# Tuning a minibinder against a Streptomyces ester cyclase

The target, an ester cyclase from Streptomyces (possibly one domain of it): MFELAQELAVAKSRQDVPAAMKLFHRDMVLEAPAFGTTARGPDENEKALIGFFASFPDYGIELQGHADNGDALVCWGTARMTMTGDRFGVVPDGRRAELPVFIQFAFKDGLIAGERFFFDLSALCAQSGVSTDTVRRTVFGGAVDPEALAHGHRQPGFLDARHPHPPSSTSRIEPIRGEET

The starting design, a 93-residue minibinder: SIEEEYERLLDEIARGFNKLSLKDPEGVRRVVRELRRIRRRLRRLARHPRITPRERRAVERLIKDVNNLIAFLQGKADYKVFGGFVMVLMARR

Folding the sequences together gives this model.
């Protein structure tokens, strides 16, 4: 599980769409709750990766820890990215943001079948010198609450496990102590 | 209203793009034709007698985005020319 997540991190840090797509199951679901976006299957996955790397052409991610409960993998690390252009309805100041990230992965048939990518949009915007509210309006096409999108638009089966919550975010945490799947 | 026509045209762009498989050459050609028609309608909208400067700037930005999308679909430009436009289209499902 973690080896595939690390291969995906390398592919994304190179903006290598074909390399990333090779790691995906045909039922792959990509989610970015901060942007309210969900991409299901190869055609949507490819467009989502293209759109993301067009928006953050220098995206890089370093995975610093992980935990699994036998069914799902959670990773945490650092992402670095520069927001481009005024497509978000803002004028970014050109700094490369550095953000902690949390990523949930699902697997099927030895491939990645789900990725839910979490980061703090307001931290990205603060480090880019832009208004979070304006970015939300531009991406969501209106005043849709990003939190409502994160809670209300999950597909059943993204997290197959019945665990009540993922482990703590500290890098030393191992989920295997007393764990049952 | 001008705002209503802008939003309708943006939804038409999003609908065409979101249904498109990038590996379908016939679909790509069809979407390019649709985008050219939408661009003509946007150009007329930009010249509307009652358009405000704020509205005109929004329409002209969308025309630039459409030009970039056409160039990408025709293989004349890398997808990186979009900036955040594709994310905007995918959010409008």
């Amino acid at each position: 599980m973690f080896e595939l997540a690390q291969e995906l991190a390398v592919a994304k840090s190179r903006q290598d769409v074909p390399a990333a797509m090779k790691l995906f199951h045909r039922d792959m679901v990509l989610e970015a709750p901060a942007f309210g976006t969900t991409a299901r299957g190869p055609d949507e996955n490819e467009k989502a990766l293209i759109g993301f790397f067009a928006s953050f052409p220098d995206y890089g991610i370093e995975l610093q820890g992980h935990a699994d409960n036998g069914d799902a993998l959670v990773c945490w690390g650092t992402a670095r990215m520069t927001m481009t252009g005024d497509r978000f309805g803002v004028v970014p100041d050109g700094r490369r943001a550095e953000l902690p990230v949390f990523i949930q992965f699902a697997f099927k048939d030895g491939l990645i079948a789900g990725e839910r990518f979490f980061f703090d949009l307001s931290a990205l915007c603060a480090q880019s010198g832009v208004s979070t509210d304006t970015v939300r309006r531009t991406v969501f096409g209106g005043a849709v609450d990003p939190e409502a999108l994160a809670h209300g638009h999950r597909q059943p089966g993204f997290l197959d496990a019945r665990h009540p919550h993922p482990p703590s975010s500290t890098s030393r945490i191992e989920p295997i102590r007393g764990e049952e799947t | 209203s001008i705002e209503e026509e802008y939003e309708r045209l943006l939804d038409e762009i999003a609908r065409g793009f979101n249904k498109l498989s990038l590996k379908d050459p016939e679909g790509v050609r069809r979407v390019v034709r649709e985008l050219r028609r939408i661009r003509r309608r946007l150009r007329r909208l930009a010249r509307h007698p009652r358009i405000t400067p704020r509205e005109r700037r929004a329409v002209e930005r969308l025309i630039k985005d459409v030009n970039n999308l056409i160039a990408f679909l025709q293989g004349k430009a890398d997808y990186k020319v979009f900036g955040g436009f594709v994310m905007v289209l995918m959010a409008r499902r």

The site centers on a target helix that is charged at one end (D43, E44, E46, K47) and largely nonpolar further along (A48, I50, G51, F53, A54). A nearby target loop carries D86, R87 and F88. The binder meets the charged end with the tip of helix 1 and the following loop, reaches the nonpolar stretch with the loop before helix 4, and lays helix 4 across target A48 and G51. Its helices 3 and 4 both touch target R87.

Every structure and binding effect here is a computer prediction, with nothing measured. Each round makes one or more replacements in the incumbent, meaning the best design so far, and is judged against it.

## The contacts along the target helix

Round 1 makes M90I, which is predicted to impair binding severely. In binder helix 4, M90 lies against target K47 and A48, whereas the isoleucine variant cannot be placed on the target with confidence. Methionine is long and flexible, while isoleucine branches right beside the backbone, so shape may matter here as well as hydrophobicity. The starting design remains the incumbent.

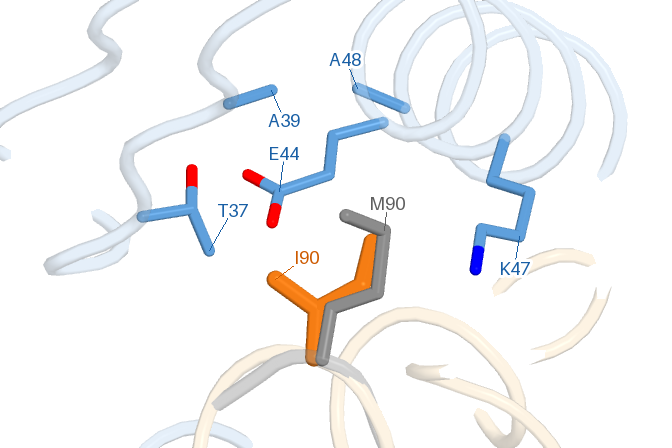
M90I is laid onto the earlier pose near target E44, K47 and A48, with the old side chain gray, the new one orange and target residues blue. Here and below, any dashes link polar atoms that lie close in one sampled model; some don't hold up in repeat predictions, and the text doesn't count them.

Round 2 tries Y79K, and binding is predicted to be greatly impaired. The binder's loop residue Y79 hydrogen bonds to the backbone of target Q15 and rests against V17, I50 and F53. With lysine, no reliable complex emerges, so we cannot see what the new side chain does. This particular background may depend on the ring to settle onto the target.

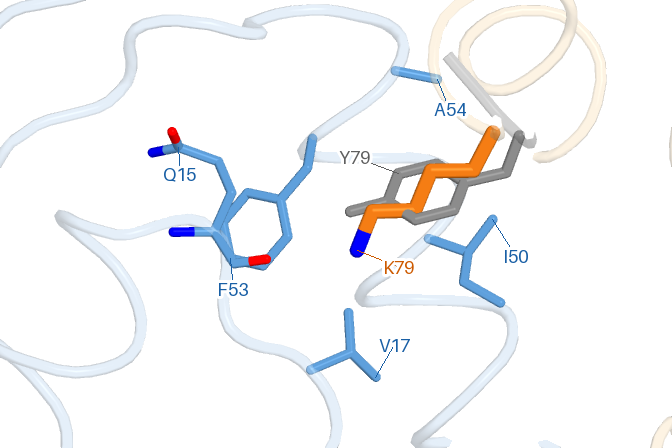
Y79K is overlaid on the earlier pose beside target Q15, V17, I50 and F53.

In round 3, E3D/Y79K/F82L is also predicted to impair binding sharply. Beforehand, binder E3 in helix 1 has no lasting target contact, Y79 sits as just described, and F82 leans on target I50. Afterward, the whole placement is uncertain. Y79K alone is enough for such a loss in this background, so the result says little about its companions.

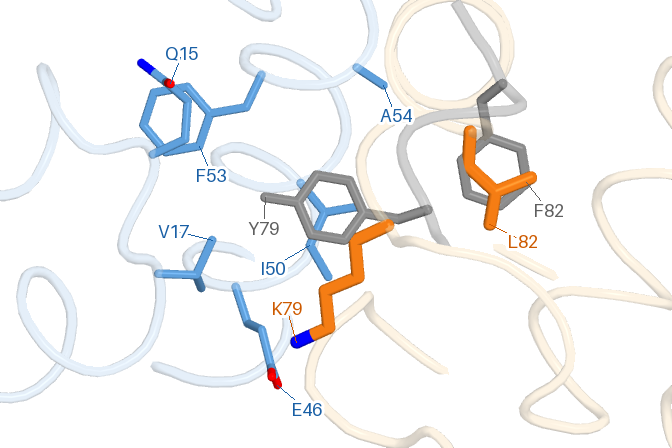
Y79K and F82L appear on the earlier pose with target Q15, V17, I50, F53 and A54.

Round 4 brings F85N, predicted to impair binding by a wide margin. F85, in binder helix 4, lies against target R87, and the asparagine variant finds no dependable position. Arginine offers a hydrocarbon stem and a flat head to pack against, and a small polar amide may cover these poorly. Asparagine is also a weak helix former.

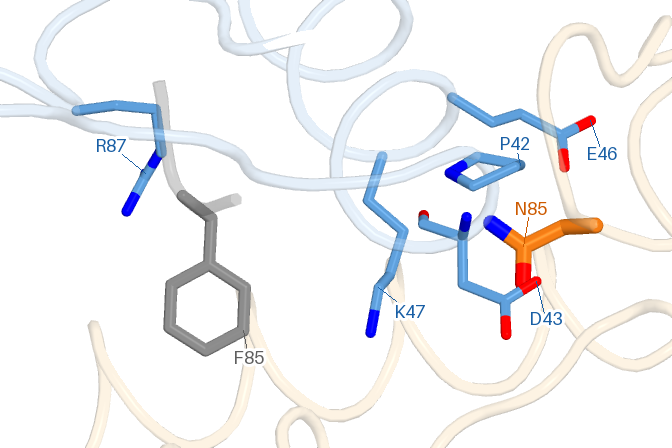
F85N is superimposed on the earlier pose, with target D43, E46, K47 and R87 drawn.

With F17D in round 5, the prediction is heavily impaired binding. F17, in binder helix 1, holds target K47 through both a backbone hydrogen bond and packing. An aspartate near a lysine might suggest a salt bridge, but the variant yields no trustworthy complex. Plausibly the ring supports the local structure that presents the backbone to K47, and a short, charged side chain cannot.

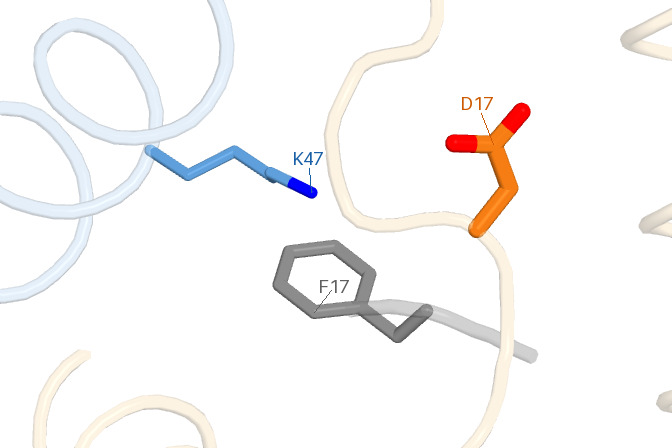
F17D is shown on the earlier pose next to target K47.

Round 6 makes F82L alone, which is predicted to improve binding. Where the binder's phenylalanine rests on target I50, leucine only grazes I50 and A54. The binder repositions, bringing its K80 against target P57 and losing the salt bridge from its R61 to target D86.

The smaller side chain may let the loop settle more comfortably, though the contacts alone do not establish that. This replacement was also present in round 3, a reminder that a combination can conceal a useful member. The F82L design becomes the incumbent.

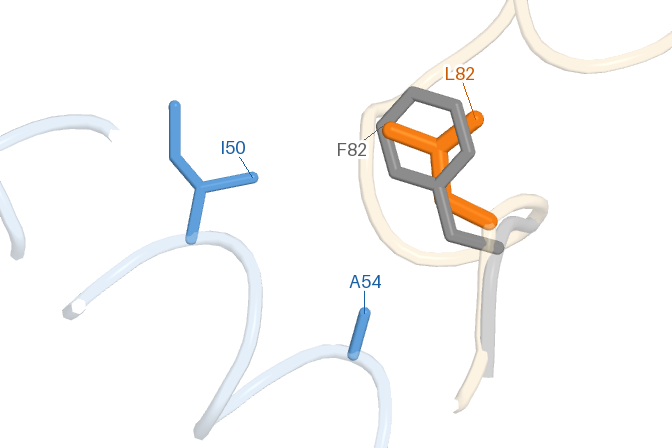
F82L sits by target I50 and A54, with the old binder laid onto the new pose.

## The charged patches around target K47 and R87

Round 7 combines N18M/G27A/V31F and is predicted to impair binding. Binder position 18 keeps its backbone hydrogen bond to target K47, and the methionine adds contact with target E44, but binder M90 comes away from K47. Positions 27 and 31, in binder helix 2, have no persistent target contact before or after. The new packing may come at the expense of a more useful contact, though no single replacement can be blamed. None is kept from this round.

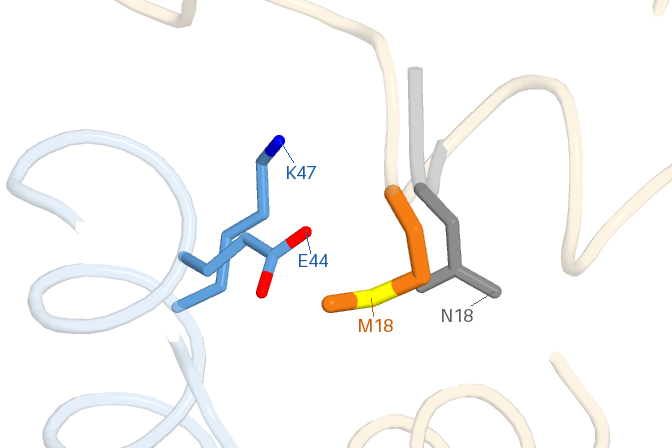
N18M is seen with target E44 and K47.

For round 8, V31F/R61L/F85L is predicted to improve binding. R61, in binder helix 3, has already lost its salt bridge and sits near the similarly positive target R87. Leucine removes that charge without forming a stable contact in this model. Binder position 85 brushes R87 both before and after, and position 31 still makes no lasting contact. The pose moves, and binder K80 leaves target P57.

Relief of charge repulsion is the natural reading, but the round does not isolate it. It does show that position 85 can do without an aromatic ring in this setting. All three replacements enter the incumbent.

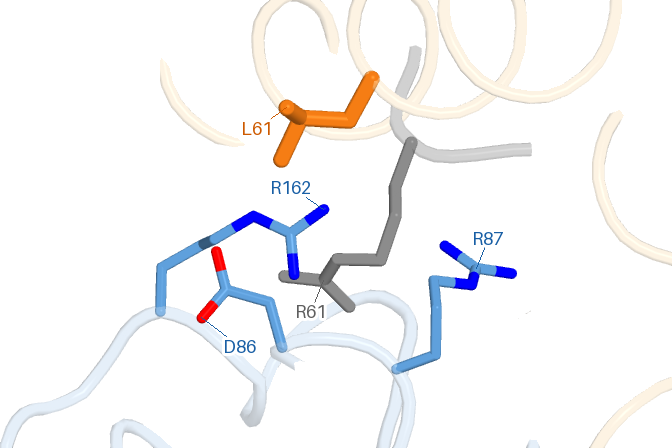
R61L is drawn with target D86, R87 and R162.

Round 9 tests L22R/E55A/L61M, which is predicted to impair binding drastically. The binder's L22 lies against target E46 and K47. Arginine exchanges that packing for a salt bridge to E46, while neighboring binder K23 loses its own bridge to the same glutamate. In the altered pose, binder M61 touches target R87, and position 55 has no steady partner either way. The arginine may simply take over an existing charge pair at the cost of nonpolar contact, although the other replacements could contribute.

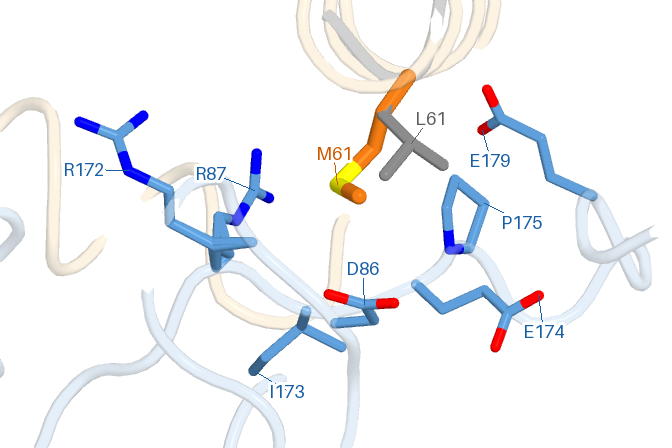
L61M is shown with target D86, R87 and I173 among others, the old binder laid onto the new pose.

## The loops and helix 4

In round 10, R54I/G83V/M87V is predicted to impair binding severely. Binder G83 only skims target G51, A54 and S55, whereas valine there makes backbone hydrogen bonds with S55 and touches T84. Binder M87 spans target F35, G51 and F88, but the shorter valine reaches only F35. Binder position 54 gives up a faint contact with target L159.

As the binder moves, its F72 meets target I50, and its Y79 loses both target Q15 and V17. Added bulk at 83 and reduced reach at 87 could each disturb the fit, and this round cannot separate them.

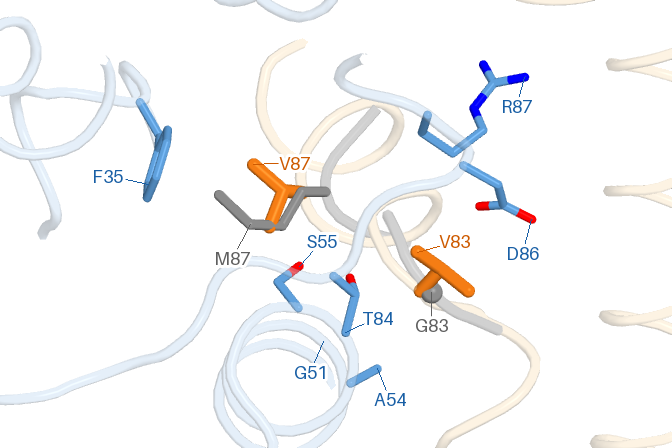
M87V and G83V are pictured among target F35, G51, A54, S55 and T84.

Round 11 introduces K80Y, and binding is predicted to be impaired. The binder's lysine makes only glancing contact with target A54, while tyrosine settles against F53 and P57. An aromatic ring beside phenylalanine and proline is usually reasonable chemistry, so the local contacts do not explain the loss. The accompanying change of pose may cost more than the ring provides.

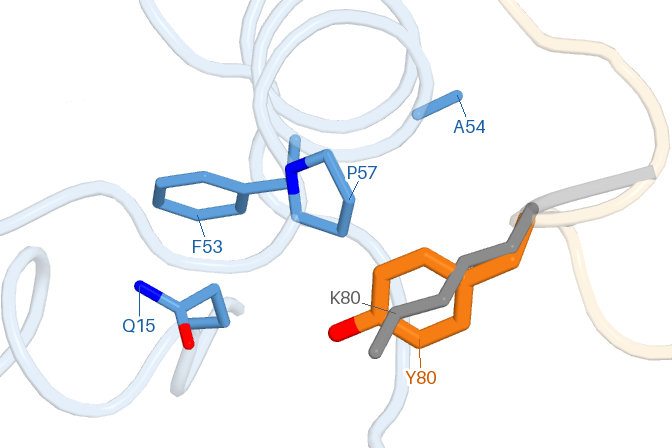
K80Y lies near target F53, A54 and P57, with the old binder overlaid on the new pose.

S21D, in round 12, is predicted to impair binding as well. In the loop after binder helix 1, S21 hydrogen bonds to target D43. Aspartate replaces that bond with a close approach of negative charges, and the binder shifts. A hydroxyl can donate a hydrogen bond to a carboxylate, whereas another carboxylate normally repels it, which probably accounts for the result.

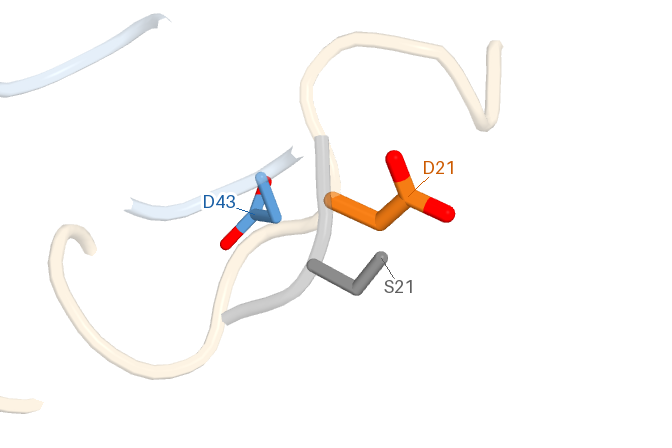
S21D is shown beside target D43.

Round 13 makes G83I alone, predicted to impair binding greatly. The binder glycine's light contacts with target G51, A54 and S55 give way to isoleucine lying against target G85. The pose changes, and binder Y79 again parts from target V17. Both branched residues tried at 83 end up against the target loop, which suggests there is little room where glycine passes the helix. Glycine's backbone flexibility may matter too.

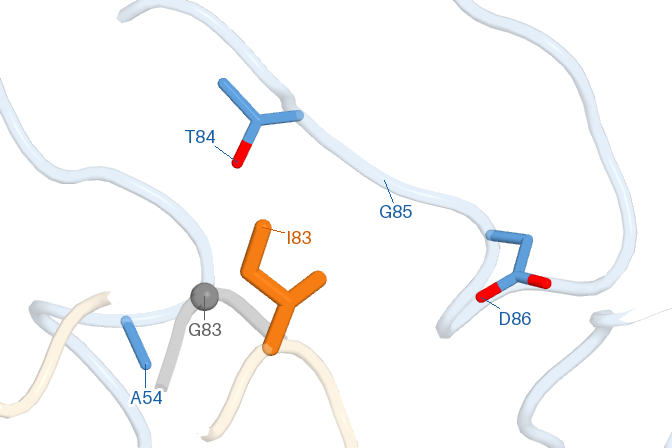
G83I appears with target A54, T84, G85 and D86.

Round 14 applies V86Q/V88Y/R92Q, and the prediction is a large impairment of binding. All three sit in binder helix 4. Glutamine at 86 keeps the contact with target G51 and adds I50, position 88 leaves target R87 for T138 and I173, and position 92 loses a slight touch on target Q155.

In the rearranged complex, binder F72 reaches target I50 and the backbone of binder L82 bonds to target R87. However, binder Y79 lets go of target Q15 and V17, and binder M87 leaves target G51. The larger side chains at 86 and 88 may lever the helix out of place, though their effects are not separated.

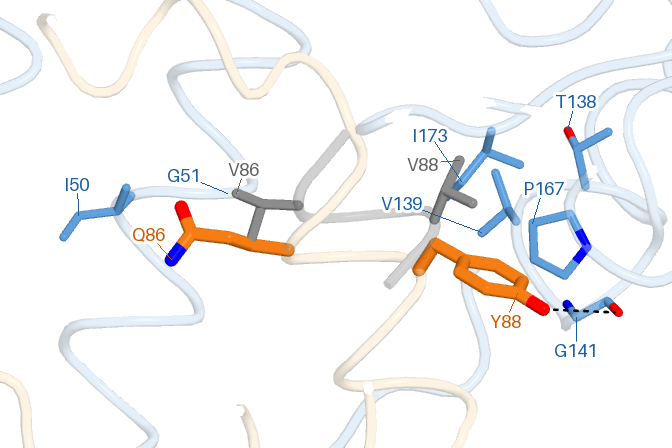
V88Y and V86Q are displayed with target I50, G51, T138 and I173.

With L22R/G84Q/M87W in round 15, binding is predicted to be strongly impaired. Binder position 22 keeps contact with target E46 but loses K47, and the salt bridge from binder K23 disappears, as in round 9. Binder G84 lightly touches target S55 and R87, whereas glutamine hydrogen bonds to S55 and presses against D86 and F88. Tryptophan at binder position 87 retains target G51 but trades F35 and F88 for T37 and F52.

The binder moves, its K80 regaining target P57 and its Y79 losing target V17. The new contacts seem not to repay the displaced ones, though no individual cause is isolated. The round 8 design is still the incumbent.

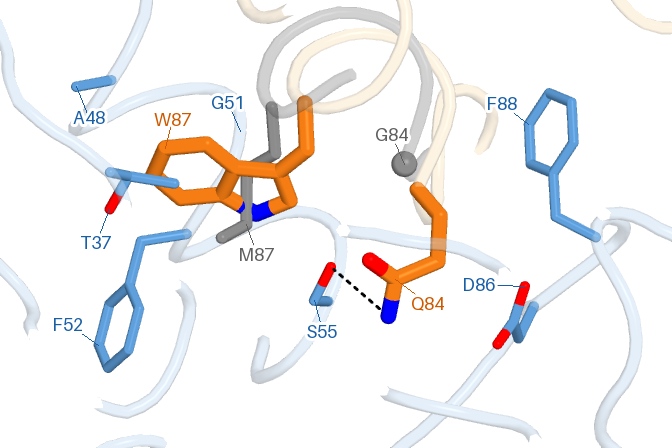
M87W and G84Q are drawn among target T37, G51, F52, S55, D86 and F88.

Round 16 makes Y79K, which here is predicted to improve binding. Like the tyrosine, the binder's lysine hydrogen bonds to the backbone of target Q15 and lies against V17, I50 and F53. It also packs against Q15 itself, and an adjustment of the pose brings binder F72 onto target I50. Lysine's hydrocarbon stem and terminal donor can evidently stand in for the ring and hydroxyl, and the replacement is kept.

Compare round 2, where the same replacement is predicted to be very damaging. The backgrounds differ by V31F/R61L/F82L/F85L, which perhaps seat the binder securely enough to accommodate a flexible side chain. Round 3 hints that F82L alone is insufficient, although E3D clouds that comparison.

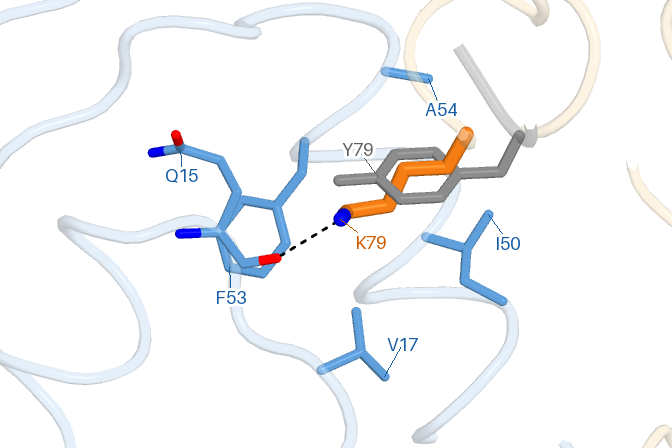
Y79K is shown with target Q15, V17, I50, F53 and A54.

## The interface as a whole

The best design overall carries V31F/R61L/Y79K/F82L/F85L: SIEEEYERLLDEIARGFNKLSLKDPEGVRRFVRELRRIRRRLRRLARHPRITPRERRAVELLIKDVNNLIAFLQGKADKKVLGGLVMVLMARR

Together these replacements are predicted to improve binding greatly over the start, and the interface is modelled with confidence. In this model, binder L61 and V88 rest against target R87, which forms a salt bridge with binder D65. Binder E3, Y6, E55 and A58 gather around target F158, and binder R54 meets target L159 and R177, though no round tests that patch in isolation.

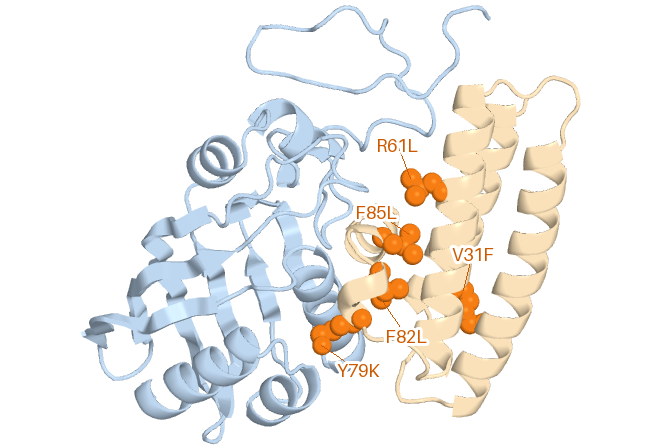
The whole final complex has the target in pale blue, the binder in pale orange and the side chains that differ from the start as orange spheres.

At the charged end of the target helix, the predictions favor keeping binder F17 and M90 against target K47, along with the backbone hydrogen bonds from binder positions 17, 18 and 20. They favor a neutral donor, S21, facing target D43, and nonpolar L22 beside the K23 that pairs with target E46. Aspartate at 17 or 21 and isoleucine at 90 are disfavored, as are both combinations containing arginine at 22.

Along the nonpolar stretch, the predictions favor a side chain at binder position 79 that covers target V17, I50 and F53 while bonding to the Q15 backbone, with lysine preferred only in the later background. They also favor leucine at 82, glycine at 83 and lysine over tyrosine at 80. Evidence from combined replacements supports retaining binder G84, V86, M87 and V88, and placing leucines at 61 and 85 near target R87. The recurring thing to avoid is extra bulk in and just before helix 4 that gains local contacts while pulling position 79 away from target V17.